# Fitting an antibody to the helices of tubulin-specific chaperone A

The starting design is an antibody Fv that lies against the helices of tubulin-specific chaperone A from Agaricomycetes, touching them mostly through its light chain. Every structure and change in binding described here is computed, and none has been checked by experiment.

Target: MSDIATIRRQLKIKTGVVKRLTKEVKVYEAEVEVLQKRLDKFIEESAEEWDIKNGRKVLEEGMKMIPDTQNRLSNYAKELVDIVGHAKQEPAFNGDADLAAAEDALKNAGFTS

Starting design: VH: EVQLQQSGVELVRAGSSVKMSCKASGYFFIMYPMNWVKQRPGQGLEWIGYNFPYDDKTAYNEKFKGKTTLTVDKSSSTAYMQLRSLTSEDSAVYFCARESSPRGSKYFDYWGQGTTLTVSS VL: DIQMTQIPSSLSASLGDRVSISCRASQDVGVDLNWYQQKPDGTIKLLIYFAIILQSGVPSRFSGSGSGTDYSLTISNLEQEDIATYFCQQDKSDTLTFGGGTKLEIK

Backbone model:
């Protein structure tokens, strides 16, 4: 049986993780956009073959980070959804700030609006 | 694969300066801040600072301002750390370490192998 | 600066044991807490970031917990390769700080 203190601790931890992972996804998405534009410019300007090859490799590396981070975000968001569900069954969490923060983090991550 | 290859062992006299390097490969060097970390024998880790190659912005732990200069050469994907006015307190292993996210994640997913600096009197 | 205190400074344990290493921050760092492993040859790698997330390639016998000011790294089923020094590091502030390290030996 989870107690109030345990639920609150898990809300705080998983909320923080979901928020940080959401930020990381956005950072990687922005990086990929920059890397794509840089590669497009190399190709347009007929840069050395090495520069184009390196640009493709770096873009490829950056693109891998997005699905990895999104998958990890999804896993922790699902855990947070479960914790939120438990918290909502407890009157002690009516109007609770940690519960509200968790729900906001899930909304911003695209889960259970 | 991301790799950070640091320059070799340095044995230098007190009062002199030293410049060590960290050559990066396998990622887009200019978008990731490069950090430097000091480890004295039998001691913990001390963060020195970073250089962000994109705009050459630097930030230093206040403890190391005046002692260190962090620079990069974008064309060779190499970061440098210069230490000046060397004393025995500067004898340590120095690591370069990449931040895991562009524009600053503040945690380090790849580390160089370390450069050992020994300062003799 | 945020001070990071690790306890214990060293420990010895047997193969197969479960051990925990404590890290305390002088102020709230939320989940902005990371763990590193330094092998005897001096090489350093990231183990855990955001307090609880395992870095890719790190064995699942490693786990992190905590938030706020109190954190722990737990290693279950110790193996010979776990001989290392472990460091926590906060990334909440612009001045990054590490704990003093915990040296793990296996008997």

Binder residues carry H: (heavy) or L: (light), and target residues have no prefix. Numbering is sequential along each chain and follows no antibody scheme.

In CDR-L2, L:Phe50, L:Ile52 and L:Ile53 cover a largely hydrophobic patch that includes Ile13, Val17, Leu21 and Tyr76. Beside it, Arg20 forms salt bridges with L:Asp32 and L:Asp91 and a backbone hydrogen bond with H:Ser105. L:Tyr49 hydrogen-bonds to Arg72, and H:Phe28 rests on Val58. Each step mutates the running best, initially this design, and is compared with it.

## CDR-H3 and the light-chain loops

Step 1. What does H:Ser101→Gly / H:Pro102→Lys do in CDR-H3?

Result: It scores far below the running best. The original pair brushes Glu24, Val27 and Tyr28. The lysine reaches Glu31, but Arg20 loses its bonds to H:Ser105 and L:Asp91. Adding glycine while removing proline may loosen the loop.

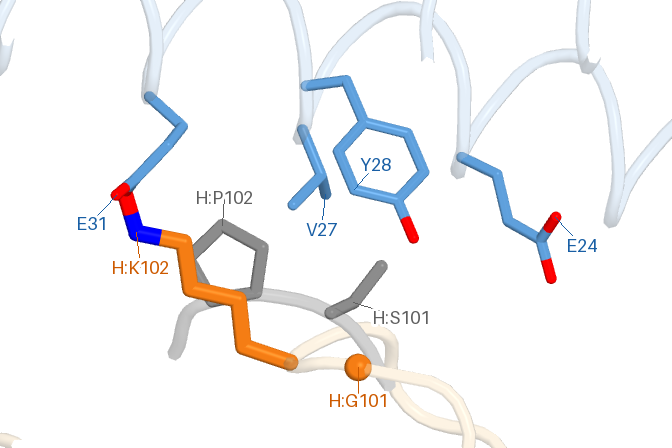
H:Ser101→Gly / H:Pro102→Lys near Glu24, Tyr28 and Glu31, with old side chains gray, new ones orange and target residues blue. Throughout, dashed lines are the polar contacts of just the one model drawn; the text goes by what most predictions agree on, which may be fewer bonds.

Step 2. How does L:Phe50→Glu / L:Leu54→Val fare in CDR-L2?

Result: It underperforms in silico. The phenylalanine lies against Arg20, Leu21 and Glu24. Glutamate keeps the Arg20 contact but leaves Leu21 and brings a probably repulsive negative charge near Glu24. Neither residue at L:54 steadily touches the target.

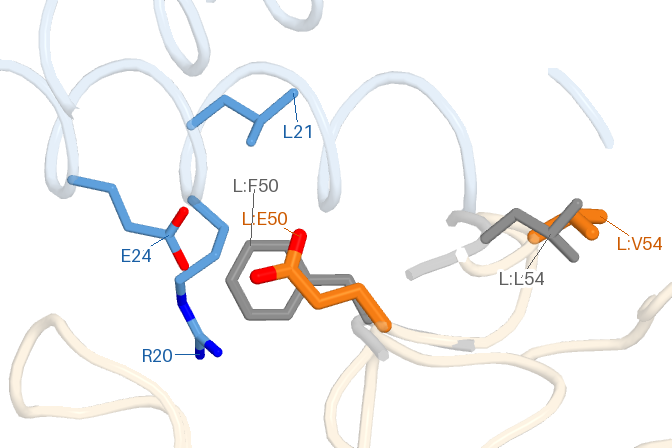
L:Phe50→Glu / L:Leu54→Val with Arg20, Leu21 and Glu24.

Step 3. What about H:Pro102→Leu / L:Ile53→Thr?

Result: It comes out far behind in the prediction. Leucine settles against Glu24 and Tyr28. Threonine hydrogen-bonds to Tyr76 but gives up the isoleucine's contacts with Val17, Leu21 and Arg72. Uncovering that patch is a plausible cost, though neither mutation is tested alone.

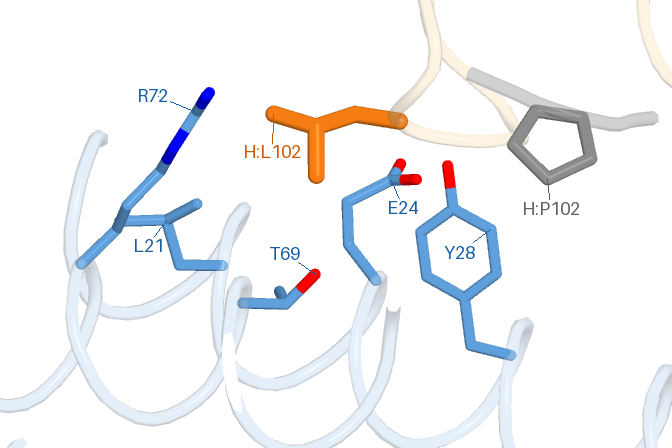
H:Pro102→Leu near Glu24 and Tyr28, with the old binder overlaid on the new pose.

Step 4. What follows from L:Asp32→Asn / L:Ile52→Val?

Result: The pair is predicted to be very damaging. The L:32 salt bridge to Arg20 becomes a hydrogen bond, and the shorter valine keeps Ile13 while losing Lys14, Val17 and Tyr76. Even conservative mutations can remove both charge pairing and reach.

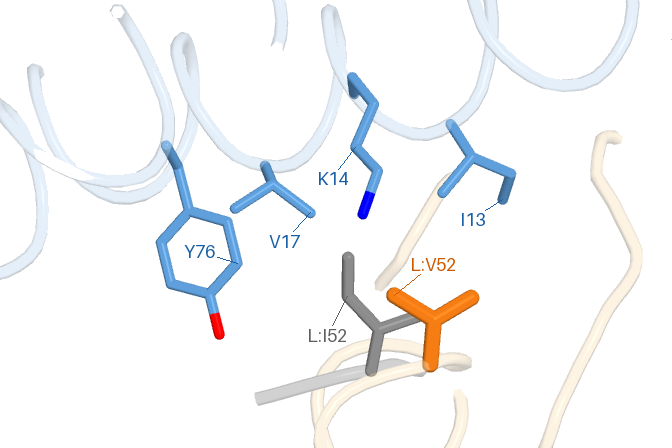
L:Ile52→Val with Ile13, Lys14, Val17 and Tyr76.

Step 5. How does the design respond to H:Ser101→Met / L:Ile52→Lys?

Result: It scores far below the running best. The binder cannot be placed reliably, so its new contacts are unknown. Lysine may be a poor match for the mostly nonpolar surface that L:Ile52 covers.

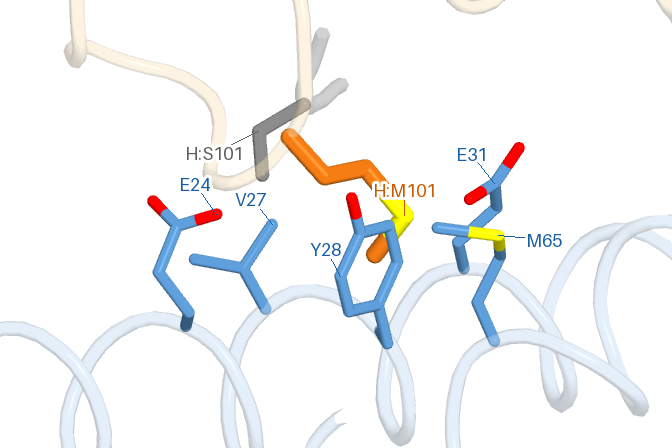
H:Ser101→Met near Glu24, Tyr28 and Met65, with the variant overlaid on the earlier pose.

Step 6. What happens with H:Ser105→Glu / L:Tyr49→Gln / L:Phe50→Asp?

Result: It comes out behind in the prediction. Both new acids form salt bridges with Arg20, and H:Glu105 also pairs with Lys23. Framework position L:49 moves its hydrogen bond from Arg72 to Glu24. However, the binder shifts, contacts with Ile13, Val17, Leu21 and Val58 are lost, and L:Asp50 sits near the like-charged Glu24. The added salt bridges apparently do not compensate.

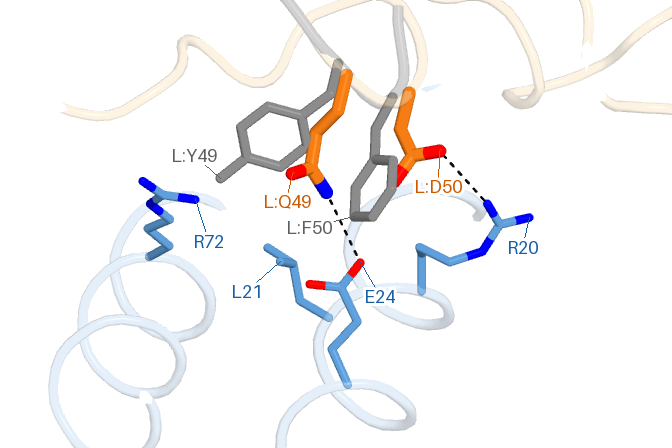
L:Tyr49→Gln / L:Phe50→Asp with Arg20, Leu21, Glu24 and Arg72.

Step 7. Where does L:Phe50→Ile / L:Asp91→Tyr lead?

Result: It is predicted to be tolerated, scoring about level, and is not kept. Isoleucine retains Arg20 and Leu21 and exchanges Glu24 for Val17, while tyrosine leans on Arg20 in place of the salt bridge. Neither the L:50 ring nor the L:91 charge appears essential.

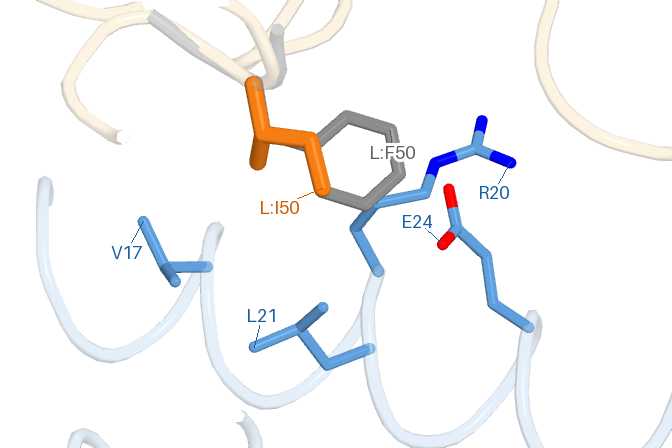
L:Phe50→Ile with Val17, Arg20, Leu21 and Glu24.

## CDR-H1 and the surroundings of Arg20

Step 8. What does H:Gly26→His / H:Ile30→Thr do in CDR-H1?

Result: It underperforms in silico. Neither original residue has a stable target contact, and of the new ones only threonine grazes Arg38. Elsewhere, H:Ser105 switches from Arg20 to Glu24 and the L:Asp91 salt bridge disappears. The local contacts do not explain the decline.

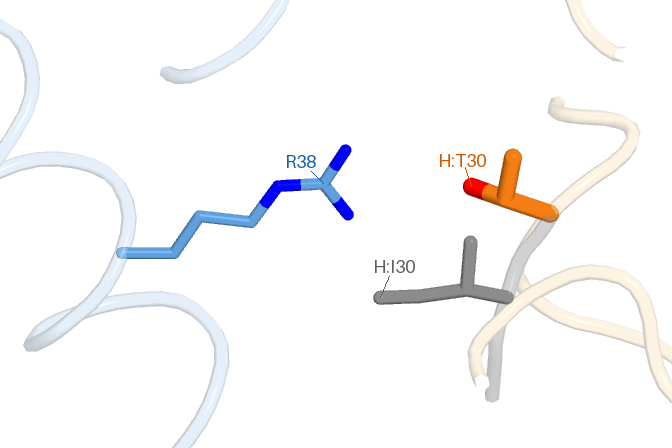
H:Ile30→Thr beside Arg38.

Step 9. How about H:Ser101→Lys / L:Phe50→Lys?

Result: It falls far behind in the prediction, and no trustworthy binding arrangement emerges. Both positions start near Glu24, but L:50 also borders Arg20 and Leu21, where a positive charge may be unwelcome.

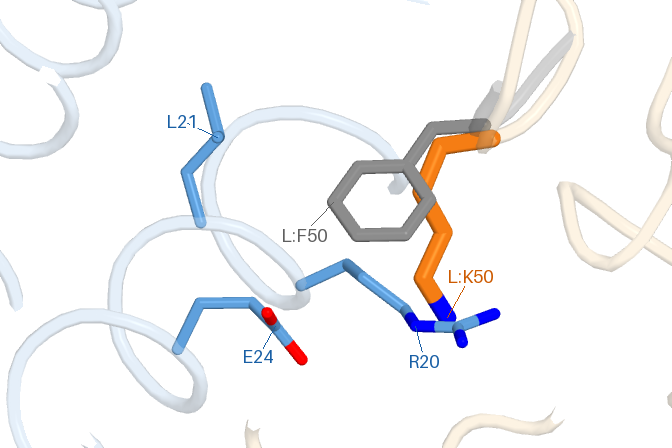
L:Phe50→Lys near Arg20, Leu21 and Glu24, with the variant overlaid on the earlier pose.

Step 10. What comes of L:Asp32→His / L:Phe50→Met?

Result: It is predicted to be severely damaging, with the binder's placement again uncertain. As in step 4, Arg20 loses its acidic partner at L:32. That is a possible shared cause, although each step includes another mutation.

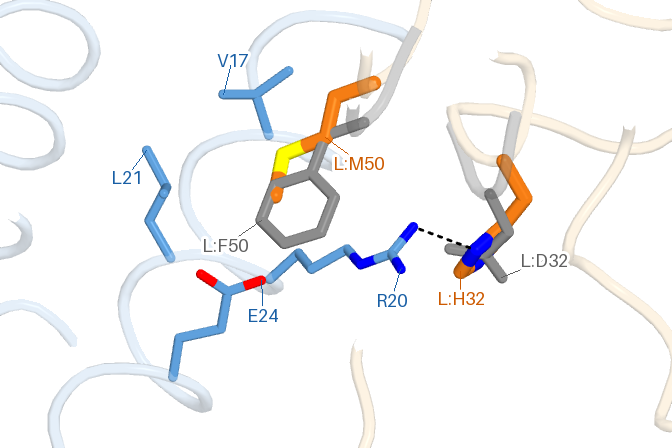
L:Asp32→His / L:Phe50→Met with Val17, Arg20, Leu21 and Glu24.

## The heavy-chain face, CDR-L1 and CDR-L2

Step 11. How does H:Phe52→Tyr / L:Gly30→Asp fare?

Result: It scores above the running best and replaces it. Neither position holds a steady contact beforehand. Afterwards the CDR-H2 tyrosine just reaches Glu31, the aspartate has no steady partner, and Arg20 loses its bonds to H:Ser105 and L:Asp91. These contacts leave the gain unexplained.

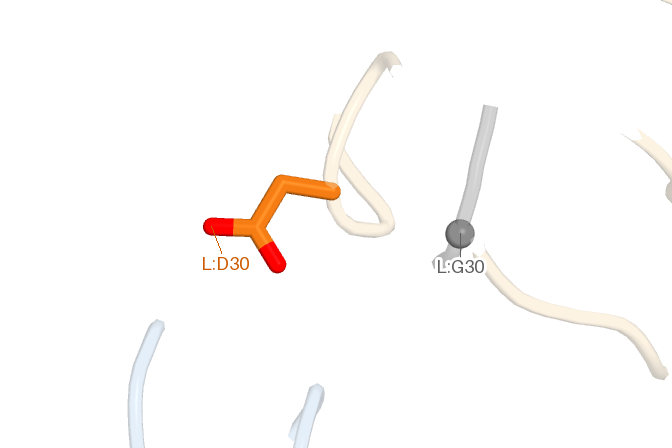
L:Gly30→Asp, with no target residue near enough to draw.

Step 12. What happens with H:Met31→Leu / H:Ser100→Pro?

Result: It outperforms the running best in silico and is carried forward. Leucine keeps the methionine's contacts with Val58 and Glu61 and adds Leu35. Proline grazes Tyr28 as well as Met65, which the serine already brushed. Hydrogen bonds appear from H:Tyr32 to Glu61 and from H:Tyr52 to Glu31. A closer hydrophobic fit, a stiffer CDR-H3 or both could be responsible.

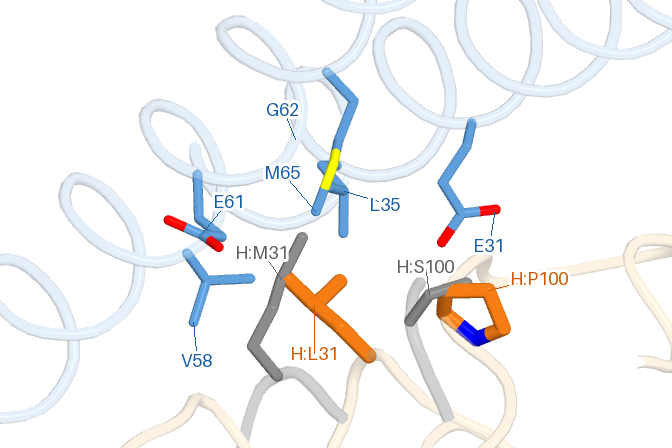
H:Met31→Leu / H:Ser100→Pro with Leu35, Val58, Glu61 and Met65.

Step 13. What follows from H:Ser101→Thr / H:Pro102→Met / H:Asp109→Pro?

Result: It scores below the running best. Threonine adds a hydrogen bond to Tyr28 and touches Met65, while methionine extends past Tyr28 and Glu31 to Gly62 and Met65. Meanwhile H:Leu31 loses Leu35, H:Tyr32 loses its bond to Glu61 and H:Tyr54 leaves Val34. H:109 has no steady contact either way, but proline there might distort the loop's base.

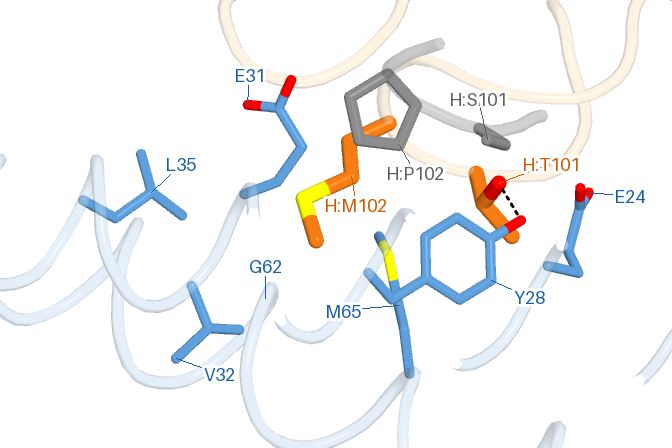
H:Ser101→Thr / H:Pro102→Met with Tyr28, Glu31, Gly62 and Met65.

Step 14. What about H:Pro102→Met / L:Asp30→Glu / L:Phe50→Val?

Result: It comes out ahead in the prediction and becomes the running best. Methionine again adds Gly62 and Met65. Valine keeps Arg20 and trades Leu21 and Glu24 for Val17. L:Asp30, which has by now picked up a salt bridge with Lys19, gives way to a glutamate with no steady partner. Methionine's reach may help, but step 13 shows that the accompanying mutations matter.

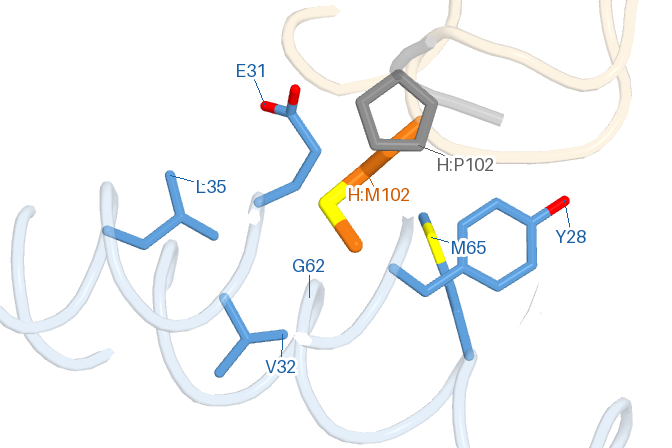
H:Pro102→Met with Tyr28, Glu31, Gly62 and Met65.

Step 15. How does the design respond to H:Leu31→Asp / H:Tyr32→Ile?

Result: It underperforms in silico. Aspartate gains a salt bridge with Arg38 but surrenders the leucine's contacts with Leu35, Val58, Glu61 and Met65. Isoleucine loses the tyrosine's contact with Met65. As in step 6, new charge pairing seems not to repay lost nonpolar contact.

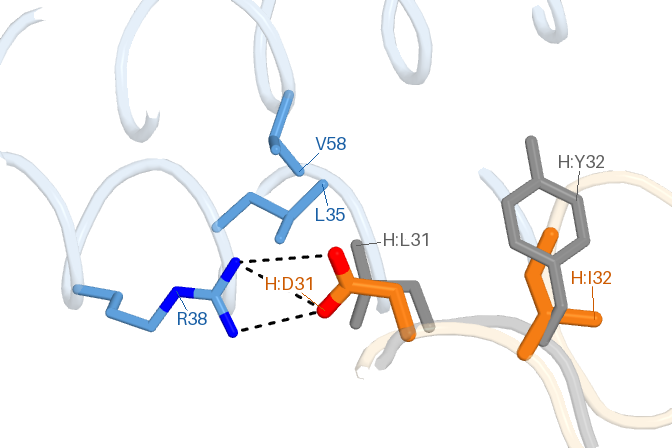
H:Leu31→Asp / H:Tyr32→Ile near Leu35, Arg38 and Val58, with the old binder overlaid on the new pose.

## The whole interface

The best design overall comes from step 14 and carries the mutations of steps 11, 12 and 14, with L:30 ending as glutamate. It scores far above the starting design in the prediction, and its interface is modelled with confidence.

Final design: VH: EVQLQQSGVELVRAGSSVKMSCKASGYFFILYPMNWVKQRPGQGLEWIGYNYPYDDKTAYNEKFKGKTTLTVDKSSSTAYMQLRSLTSEDSAVYFCAREPSMRGSKYFDYWGQGTTLTVSS VL: DIQMTQIPSSLSASLGDRVSISCRASQDVEVDLNWYQQKPDGTIKLLIYVAIILQSGVPSRFSGSGSGTDYSLTISNLEQEDIATYFCQQDKSDTLTFGGGTKLEIK

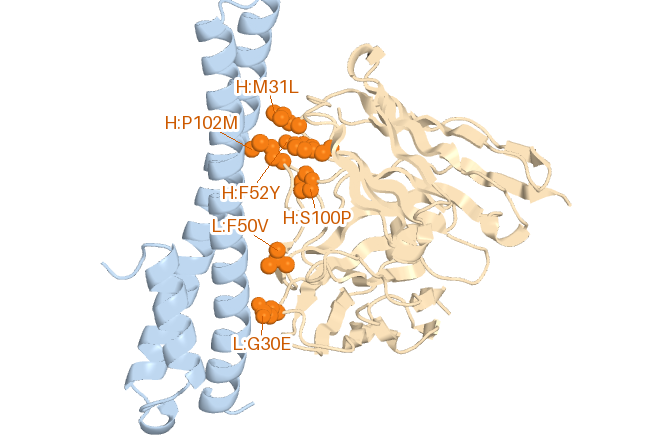
The final complex, with the target pale blue, the binder pale orange and side chains that differ from the start as orange spheres.

Because every step combines mutations, preferences at single positions are inferences. On the heavy chain, the predictions favor hydrophobic coverage of Tyr28, Leu35, Val58 and Met65, supplied by leucine at H:31, methionine at H:102 and aromatic rings at H:28, H:32 and H:54. They also favor keeping serine at H:101, since every variant that replaces it scores lower.

On the light chain, they favor isoleucines at L:52 and L:53 over the patch around Val17 and Tyr76, aspartate at L:32 facing Arg20, and tyrosine at L:49 beside Arg72. Valine, isoleucine or phenylalanine can serve at L:50. The predictions disfavor either charge at L:50, smaller or polar residues at L:52 and L:53, and salt bridges gained at the expense of hydrophobic contact.